The antibody covers a stretch of β-sheet on an acylphosphatase from Macrococcus, along with the adjoining loops and one side of a helix. This surface mixes acidic and basic side chains with small hydrophobic patches. All structures and changes in binding described here are computational predictions, and none has been checked by measurement.

Target sequence: MITEHIRVYGRVQGVGFRNATAKLASKFKVTGTVQNVDDFVEVFISGEYDEVKAFSDKVIKGPAPFSKVISYEIKEISFRDFKQFKQI

Starting antibody Fv: VH: EVQLVESGGGLVQPGGSLRLSCAASGFTDNNYFIHWVRKAPGKGLEWVARILLSSSIKRYADSVKGRFTISADTSKNTAYLQMNSLRAEDTAVYYCSRLGFENRKELNYWGQGTLVTVSS VL: DIQMTQSPSSLSASVGDRVTITCRASQDITDDLAWYQEKPGKAPKLLIYSADSLESGVPSRFSGSRSGTDFTLTISSLQPEDFATYYCQQDRYIPATFGQGTKVEIK

Predicted structure:
Amino acid sequence: MITEHIRVYGRVQGVGFRNATAKLASKFKVTGTVQNVDDFVEVFISGEYDEVKAFSDKVIKGPAPFSKVISYEIKEISFRDFKQFKQI
Amino acid sequence: EVQLVESGGGLVQPGGSLRLSCAASGFTDNNYFIHWVRKAPGKGLEWVARILLSSSIKRYADSVKGRFTISADTSKNTAYLQMNSLRAEDTAVYYCSRLGFENRKELNYWGQGTLVTVSS
Amino acid sequence: DIQMTQSPSSLSASVGDRVTITCRASQDITDDLAWYQEKPGKAPKLLIYSADSLESGVPSRFSGSRSGTDFTLTISSLQPEDFATYYCQQDRYIPATFGQGTKVEIK
Repeated sequence: MITEHIRVYGRVQGVGFRNATAKLASKFKVTGTVQNVDDFVEVFISGEYDEVKAFSDKVIKGPAPFSKVISYEIKEISFRDFKQFKQI
Repeated sequence: EVQLVESGGGLVQPGGSLRLSCAASGFTDNNYFIHWVRKAPGKGLEWVARILLSSSIKRYADSVKGRFTISADTSKNTAYLQMNSLRAEDTAVYYCSRLGFENRKELNYWGQGTLVTVSS
Repeated sequence: DIQMTQSPSSLSASVGDRVTITCRASQDITDDLAWYQEKPGKAPKLLIYSADSLESGVPSRFSGSRSGTDFTLTISSLQPEDFATYYCQQDRYIPATFGQGTKVEIK
């Protein structure tokens, strides 16, 4: 079980990014959060290594039709136990 | 091999202008942030500004807004800090840095620093 | 702006001592805090990121922890090369503010 902490930059706020990310999460065995913070979208993803990487690889491509991810940061952090995947 | 090299520091009078450069080499793309951080004599570190090299997304510390402009020339992998209306309190060593993660690898690169002295 | 308040501003210690430096954020920054070491004439060096993650190549005597908005850097057994100034920095919100620094001096 691992946790990835992601920041995405670009046209990522006000374009349905969080909602699309939360809907996409239902196709993976992951928990976590997605939240607008300052000028980026923050995503936490917890789960089994392969599930977390598969989901995060899709998130950084921009899950919403009108989103455009220009830059991103992904870091592996100490495991964080979330109950579900939530849009905040 | 990744390198960041600052240049353009020097002595300037109050109210003057100076342009700093941060030349990046060894990177394979330009989709990353370059930061400017300064250290004044006898004081701590201060974050100044950042730019996303590929797209000109820019942010500034309040202490420099309206006086400093960060820019980039992506064909040269170089960021610039145009410093106008300089004040004595802008005297510092200015560092450029690339910090964060790329492809899940921690990136922590700093240049050697360039000295800016604002004095009559 | 988020203020980062470090304590103490300076300390004197001997080789082998356990050293603790604290940093308090003026508002919640989650785990988005880094610790840097600075020596005269050199660029800052990252020690700890995300509050408690050790940077590659940094000795294991360095550790970080978080309790709410209070963050701690610990050096378990101080070595001669650890005499330096230490800074915390939050990077959740712009401007990405540093603490004022803690100078660790030889006793």

Binder residues are marked HC (heavy chain) or LC (light chain) and numbered sequentially along each chain. Unmarked residues belong to the target. Each trial is made on, and compared with, the template, meaning the best design so far.

## Trial 1: HC 104 and LC 91

Changing HC arginine 104 to asparagine and LC aspartate 91 to glutamine is predicted to be harmless, with no real gain, so the template stays. In CDR-H3, HC Arg104 forms salt bridges with Glu4 and Asp57, while the asparagine makes no lasting contact. In CDR-L3, LC Gln91 keeps a backbone hydrogen bond to Arg7 but loses the salt bridge. New packing by HC Phe101 on His5 and Arg7, and by HC Asn103 on Lys75, may compensate.

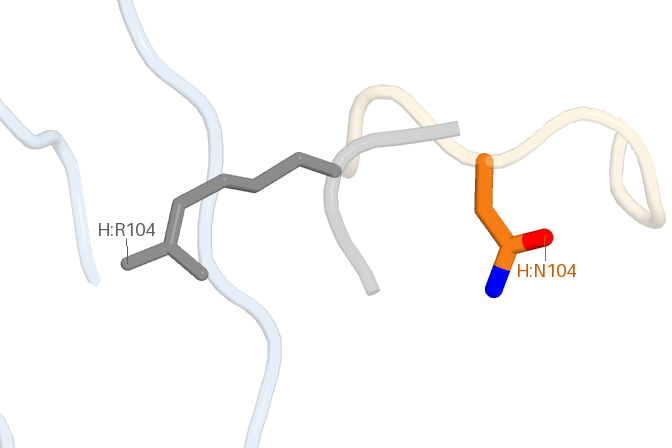
HC arginine 104 to asparagine, with the old binder overlaid on the new pose (old side chain gray, new orange; target residues are blue in close-ups, but none is near enough here). Each close-up shows one of several predicted models, with close polar atoms joined by dashes; the discussion ignores those that don't recur across predictions.

## Trial 2: HC 57 and LC 92

HC isoleucine 57 to tryptophan, together with LC arginine 92 to tryptophan, is predicted to destabilize the complex severely and is dropped. HC Ile57, in CDR-H2, only grazes Ile70, but LC Arg92 packs on Val37 and pairs with Glu42. The variant cannot be placed reliably on the target, so either the added bulk or the lost charge could be responsible.

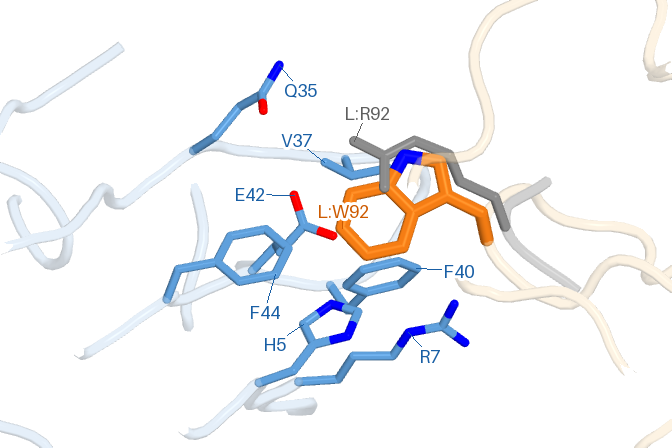
LC arginine 92 to tryptophan, overlaid on the earlier pose near Arg7, Val37, Phe40 and Glu42.

## Trial 3: LC 30

LC threonine 30 to aspartate is computed to be strongly favorable and becomes the template. The threonine, in CDR-L1, has no persistent contact, whereas the aspartate packs on Phe44 and forms a salt bridge with Arg80. These gains apparently outweigh its proximity to the like-charged Glu42 and the loss of a hydrogen bond between LC Ile94 and Asp38.

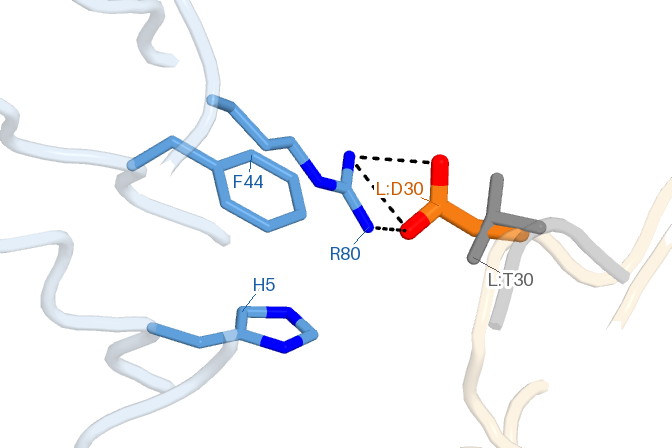
LC threonine 30 to aspartate, with His5, Phe44 and Arg80.

## Trial 4: HC 50 and HC 100

With HC arginine 50 to leucine and HC glycine 100 to isoleucine, the design is expected to be a much weaker binder and is set aside. Leucine cannot reproduce the salt bridge from HC Arg50, in CDR-H2, to Asp39. HC Gly100 only brushes Glu73, but a branched side chain there could distort CDR-H3. No dependable pose emerges, so both explanations remain tentative.

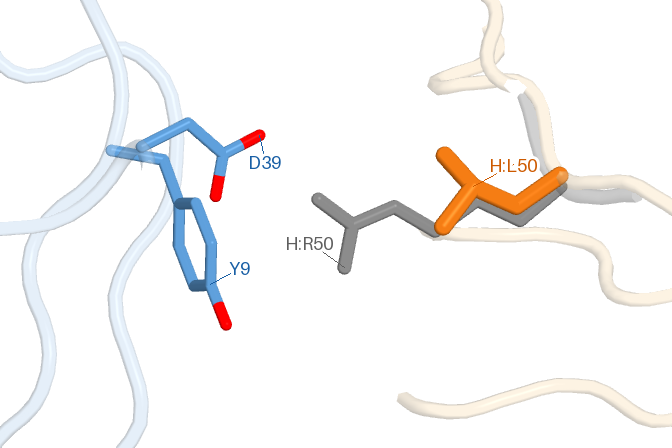
HC arginine 50 to leucine, overlaid on the earlier pose beside Tyr9 and Asp39.

## Trial 5: LC 93

LC tyrosine 93 to aspartate is predicted to be very harmful and is not kept. The tyrosine ring in CDR-L3 rests on Val37. Aspartate gives up that packing and puts a negative charge near Asp38, so lost hydrophobic contact and repulsion probably both contribute.

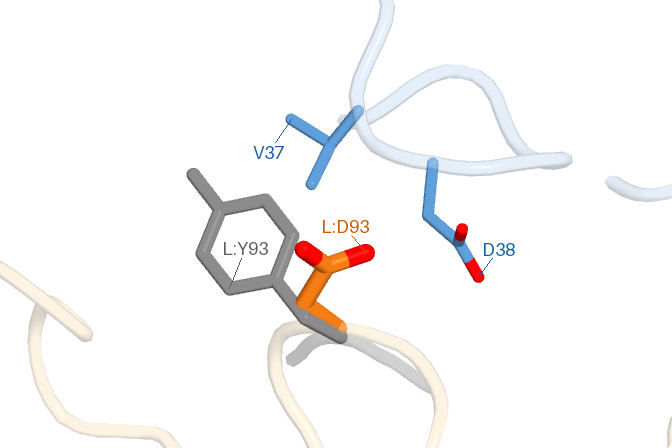
LC tyrosine 93 to aspartate, with Val37 and Asp38.

## Trial 6: LC 31

Changing LC aspartate 31 to lysine is computed to be about neutral, leaving the template as it is. A salt bridge from CDR-L1 to Arg80 gives way to two neighboring positive charges. The reversal may be tolerated because LC Asp30 still pairs with Arg80, while HC Arg59 gains a salt bridge to Asp38.

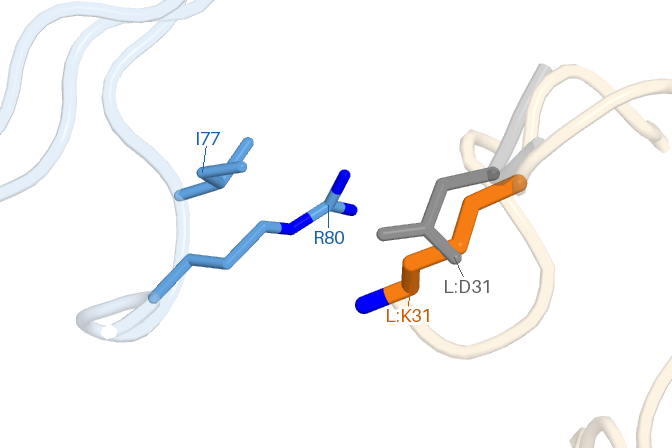
LC aspartate 31 to lysine, with Ile77 and Arg80.

## Trial 7: LC 32

LC aspartate 32 to glutamate is computed to be unfavorable and is discarded. Both side chains pair with Arg7 and sit near Glu42. The longer glutamate also hydrogen-bonds to His5 and pairs with Lys75, while HC Arg59 trades packing on Asp39 for a salt bridge to Asp38. These contacts do not explain the outcome, a reminder that extra interactions need not improve a design.

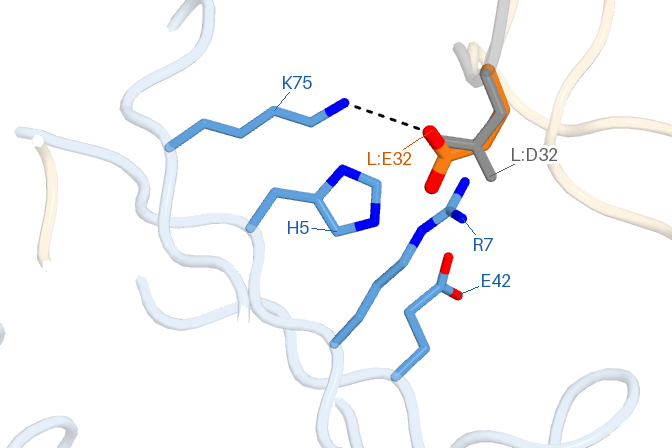
LC aspartate 32 to glutamate, with His5, Arg7, Glu42 and Lys75.

## Trial 8: HC 104 and LC 50

Combining HC arginine 104 to glutamine with LC serine 50 to glycine is predicted to destabilize the complex, so neither is retained. Glutamine loses the salt bridges to Glu4 and Asp57 and a hydrogen bond to Ser56. Glycine, in CDR-L2, loses the serine's hydrogen bond to Lys75. Since trial 1 removes the same arginine at no net cost, its loss alone may not account for this result.

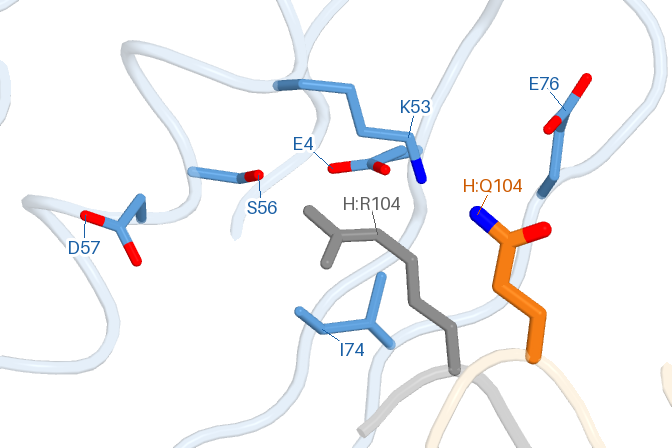
HC arginine 104 to glutamine, with Glu4, Lys53, Ser56, Asp57 and Ile74.

## Trial 9: HC 103

HC asparagine 103 to arginine is predicted to stabilize the complex and is carried forward. The asparagine only skims Tyr72. The arginine pairs with Glu4 and Asp57, hydrogen-bonds to Ser56, and packs on Ile74 and Lys53 despite the lysine's like charge. It takes over much of this role from HC Arg104, so the gain may owe more to new backbone-to-backbone hydrogen bonds from HC Arg103 and HC Phe101 to Ile74, which fasten CDR-H3 to the strand.

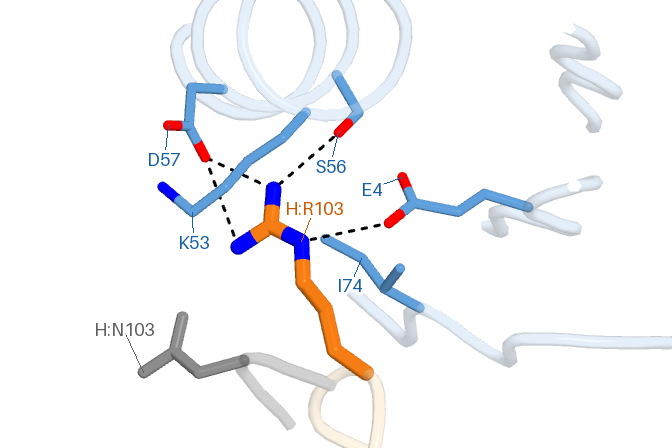
HC asparagine 103 to arginine, with the old binder overlaid on the new pose, beside Glu4, Lys53, Ser56, Asp57 and Ile74.

## Trial 10: HC 50 and HC 101

The pairing of HC arginine 50 to aspartate with HC phenylalanine 101 to tyrosine is computed to be highly unfavorable and goes no further. Tyrosine preserves the backbone bond to Ile74 and the packing on Lys75, but aspartate abandons the salt bridge to Asp39. That makes HC Arg50 the likelier source of the loss, in line with trial 4, although neither trial isolates it.

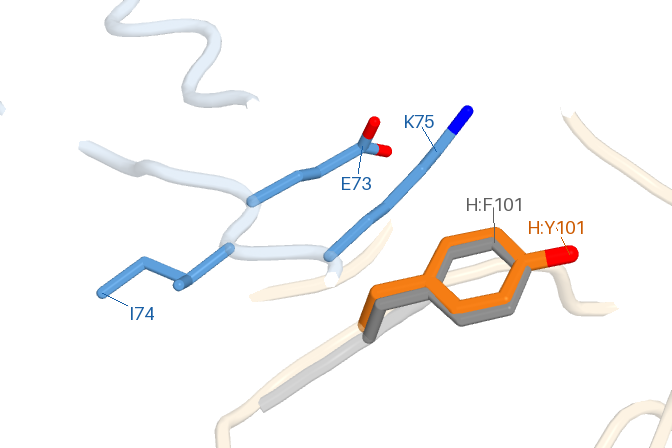
HC phenylalanine 101 to tyrosine, with Glu73, Ile74 and Lys75.

## Trial 11: HC 55 and HC 57

HC serine 55 to alanine plus HC isoleucine 57 to methionine is predicted to be helpful, and both enter the template. In CDR-H2, the alanine packs on Ile70, where the serine has no steady contact in the preceding template. Methionine, like isoleucine, just grazes Asp39, and also brushes Gly10. A small nonpolar group plausibly suits Ile70, but the two contributions cannot be separated.

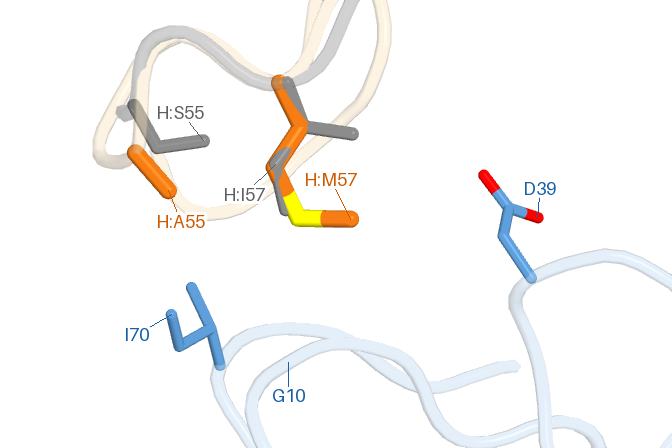
HC isoleucine 57 to methionine and HC serine 55 to alanine, with Gly10, Asp39 and Ile70.

## Trial 12: LC 31

LC aspartate 31 to threonine is predicted to make little difference and is not adopted. The aspartate's salt bridge to Arg80 and hydrogen bond to His5 give way to a hydrogen bond with Arg80. Taken with trial 6, this suggests that the position needs no negative charge while LC Asp30 is present.

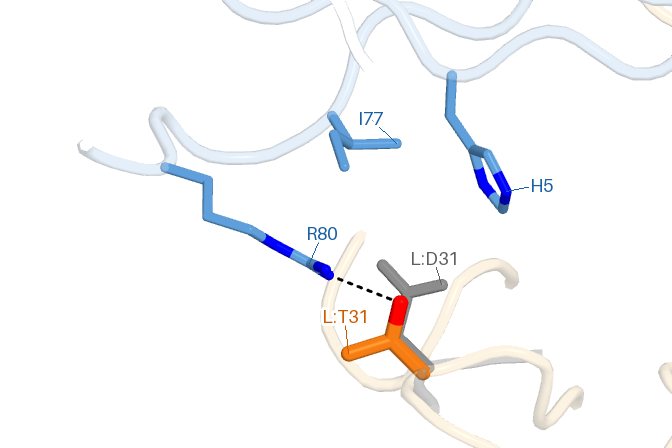
LC aspartate 31 to threonine, with His5, Ile77 and Arg80.

## Trial 13: LC 53 and LC 55

With LC serine 53 to glycine and LC glutamate 55 to leucine, the design is expected to be a stronger binder and becomes the template. Neither new CDR-L2 residue touches the target consistently, and of the old pair only the serine brushes Glu76 and Ile77. The effect may be indirect, since the framework residue LC Tyr49 gains a hydrogen bond to the Glu76 backbone.

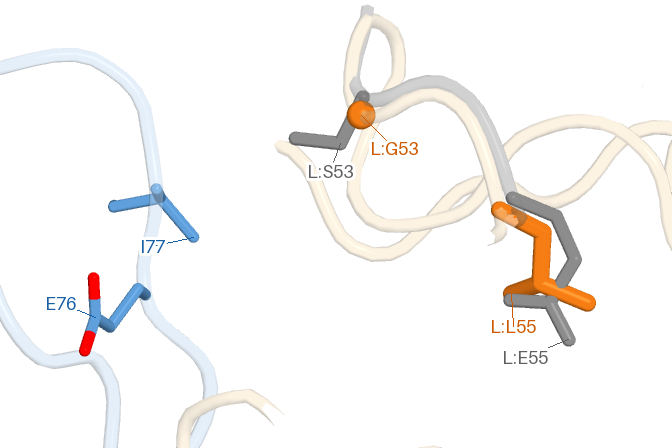
LC serine 53 to glycine and LC glutamate 55 to leucine, with Glu76 and Ile77.

## Trial 14: HC 57 and HC 102

HC methionine 57 to asparagine, alongside HC glutamate 102 to alanine, is predicted to be harmful and is rejected. Asparagine adds a hydrogen bond to Asp39, but alanine loses the glutamate's hydrogen bond and packing with Tyr72. Losing that CDR-H3 contact may be the cost, though the asparagine could also contribute.

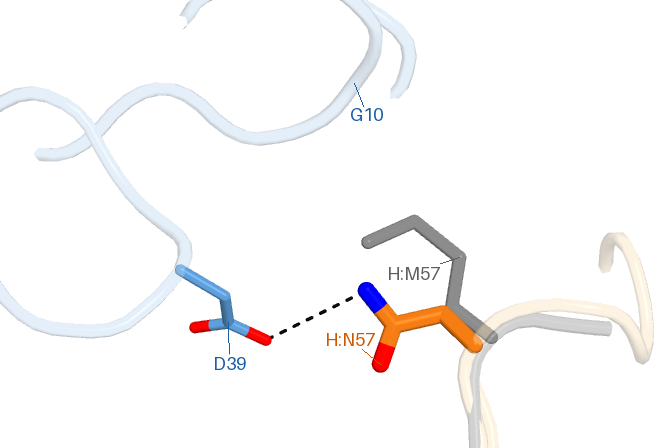
HC methionine 57 to asparagine, with Gly10 and Asp39.

## Trial 15: HC 103 and LC 49

Changing HC arginine 103 to leucine and LC tyrosine 49 to glutamine is predicted to destabilize the complex, so the template stands. Leucine gives up the salt bridges to Glu4 and Asp57, and its backbone bond shifts from Ile74 to Tyr72. HC Arg104 returns to Glu4 and Ser56 but lets go of Glu76. Glutamine loses the tyrosine's packing on Lys75 and its bond to Glu76, so either substitution could be at fault.

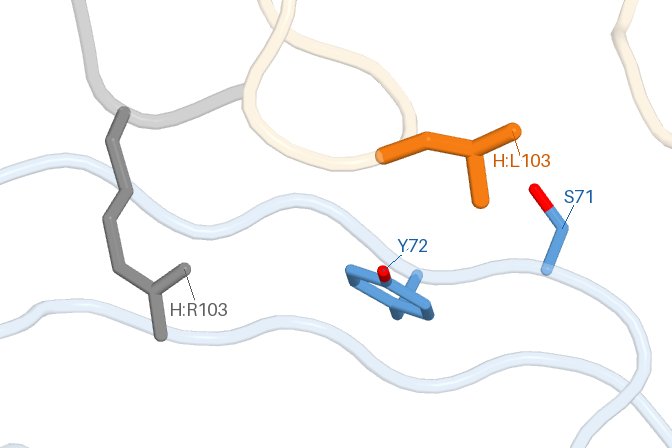
HC arginine 103 to leucine, with the old binder overlaid on the new pose, beside Ser71 and Tyr72.

## What this target favors

The best design comes from trial 13 and is expected to be a much stronger binder than the start, with a confidently modelled interface. It carries HC Ala55, HC Met57, HC Arg103, LC Asp30, LC Gly53 and LC Leu55.

Final sequence: VH: EVQLVESGGGLVQPGGSLRLSCAASGFTDNNYFIHWVRKAPGKGLEWVARILLSASMKRYADSVKGRFTISADTSKNTAYLQMNSLRAEDTAVYYCSRLGFERRKELNYWGQGTLVTVSS VL: DIQMTQSPSSLSASVGDRVTITCRASQDIDDDLAWYQEKPGKAPKLLIYSADGLLSGVPSRFSGSRSGTDFTLTISSLQPEDFATYYCQQDRYIPATFGQGTKVEIK

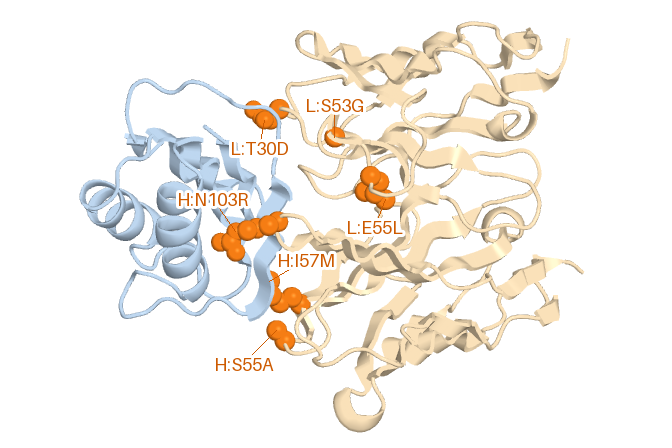
The final complex, with the target pale blue, the binder pale orange and side chains that differ from the start as orange spheres.

The predictions favor matching charge patch by patch. The clearest support, from single substitutions, is for aspartate at LC 30 facing Arg80, arginine at HC 103 reaching Glu4 and Asp57, and tyrosine at LC 93 covering Val37. Aspartate is also preferred to glutamate at LC 32 beside Arg7, whereas LC 31 tolerates varied polar side chains.

Combined substitutions give less certain support for arginines at HC 50 and LC 92, facing Asp39 and Glu42. They also point to alanine at HC 55 against Ile70, glutamate at HC 102 against Tyr72, and tyrosine at LC 49 against Lys75, perhaps aided by LC Gly53 and LC Leu55. The models disfavor placing an acid beside Asp38, and suggest caution about removing those arginines or adding bulk at HC 57, HC 100 or LC 92.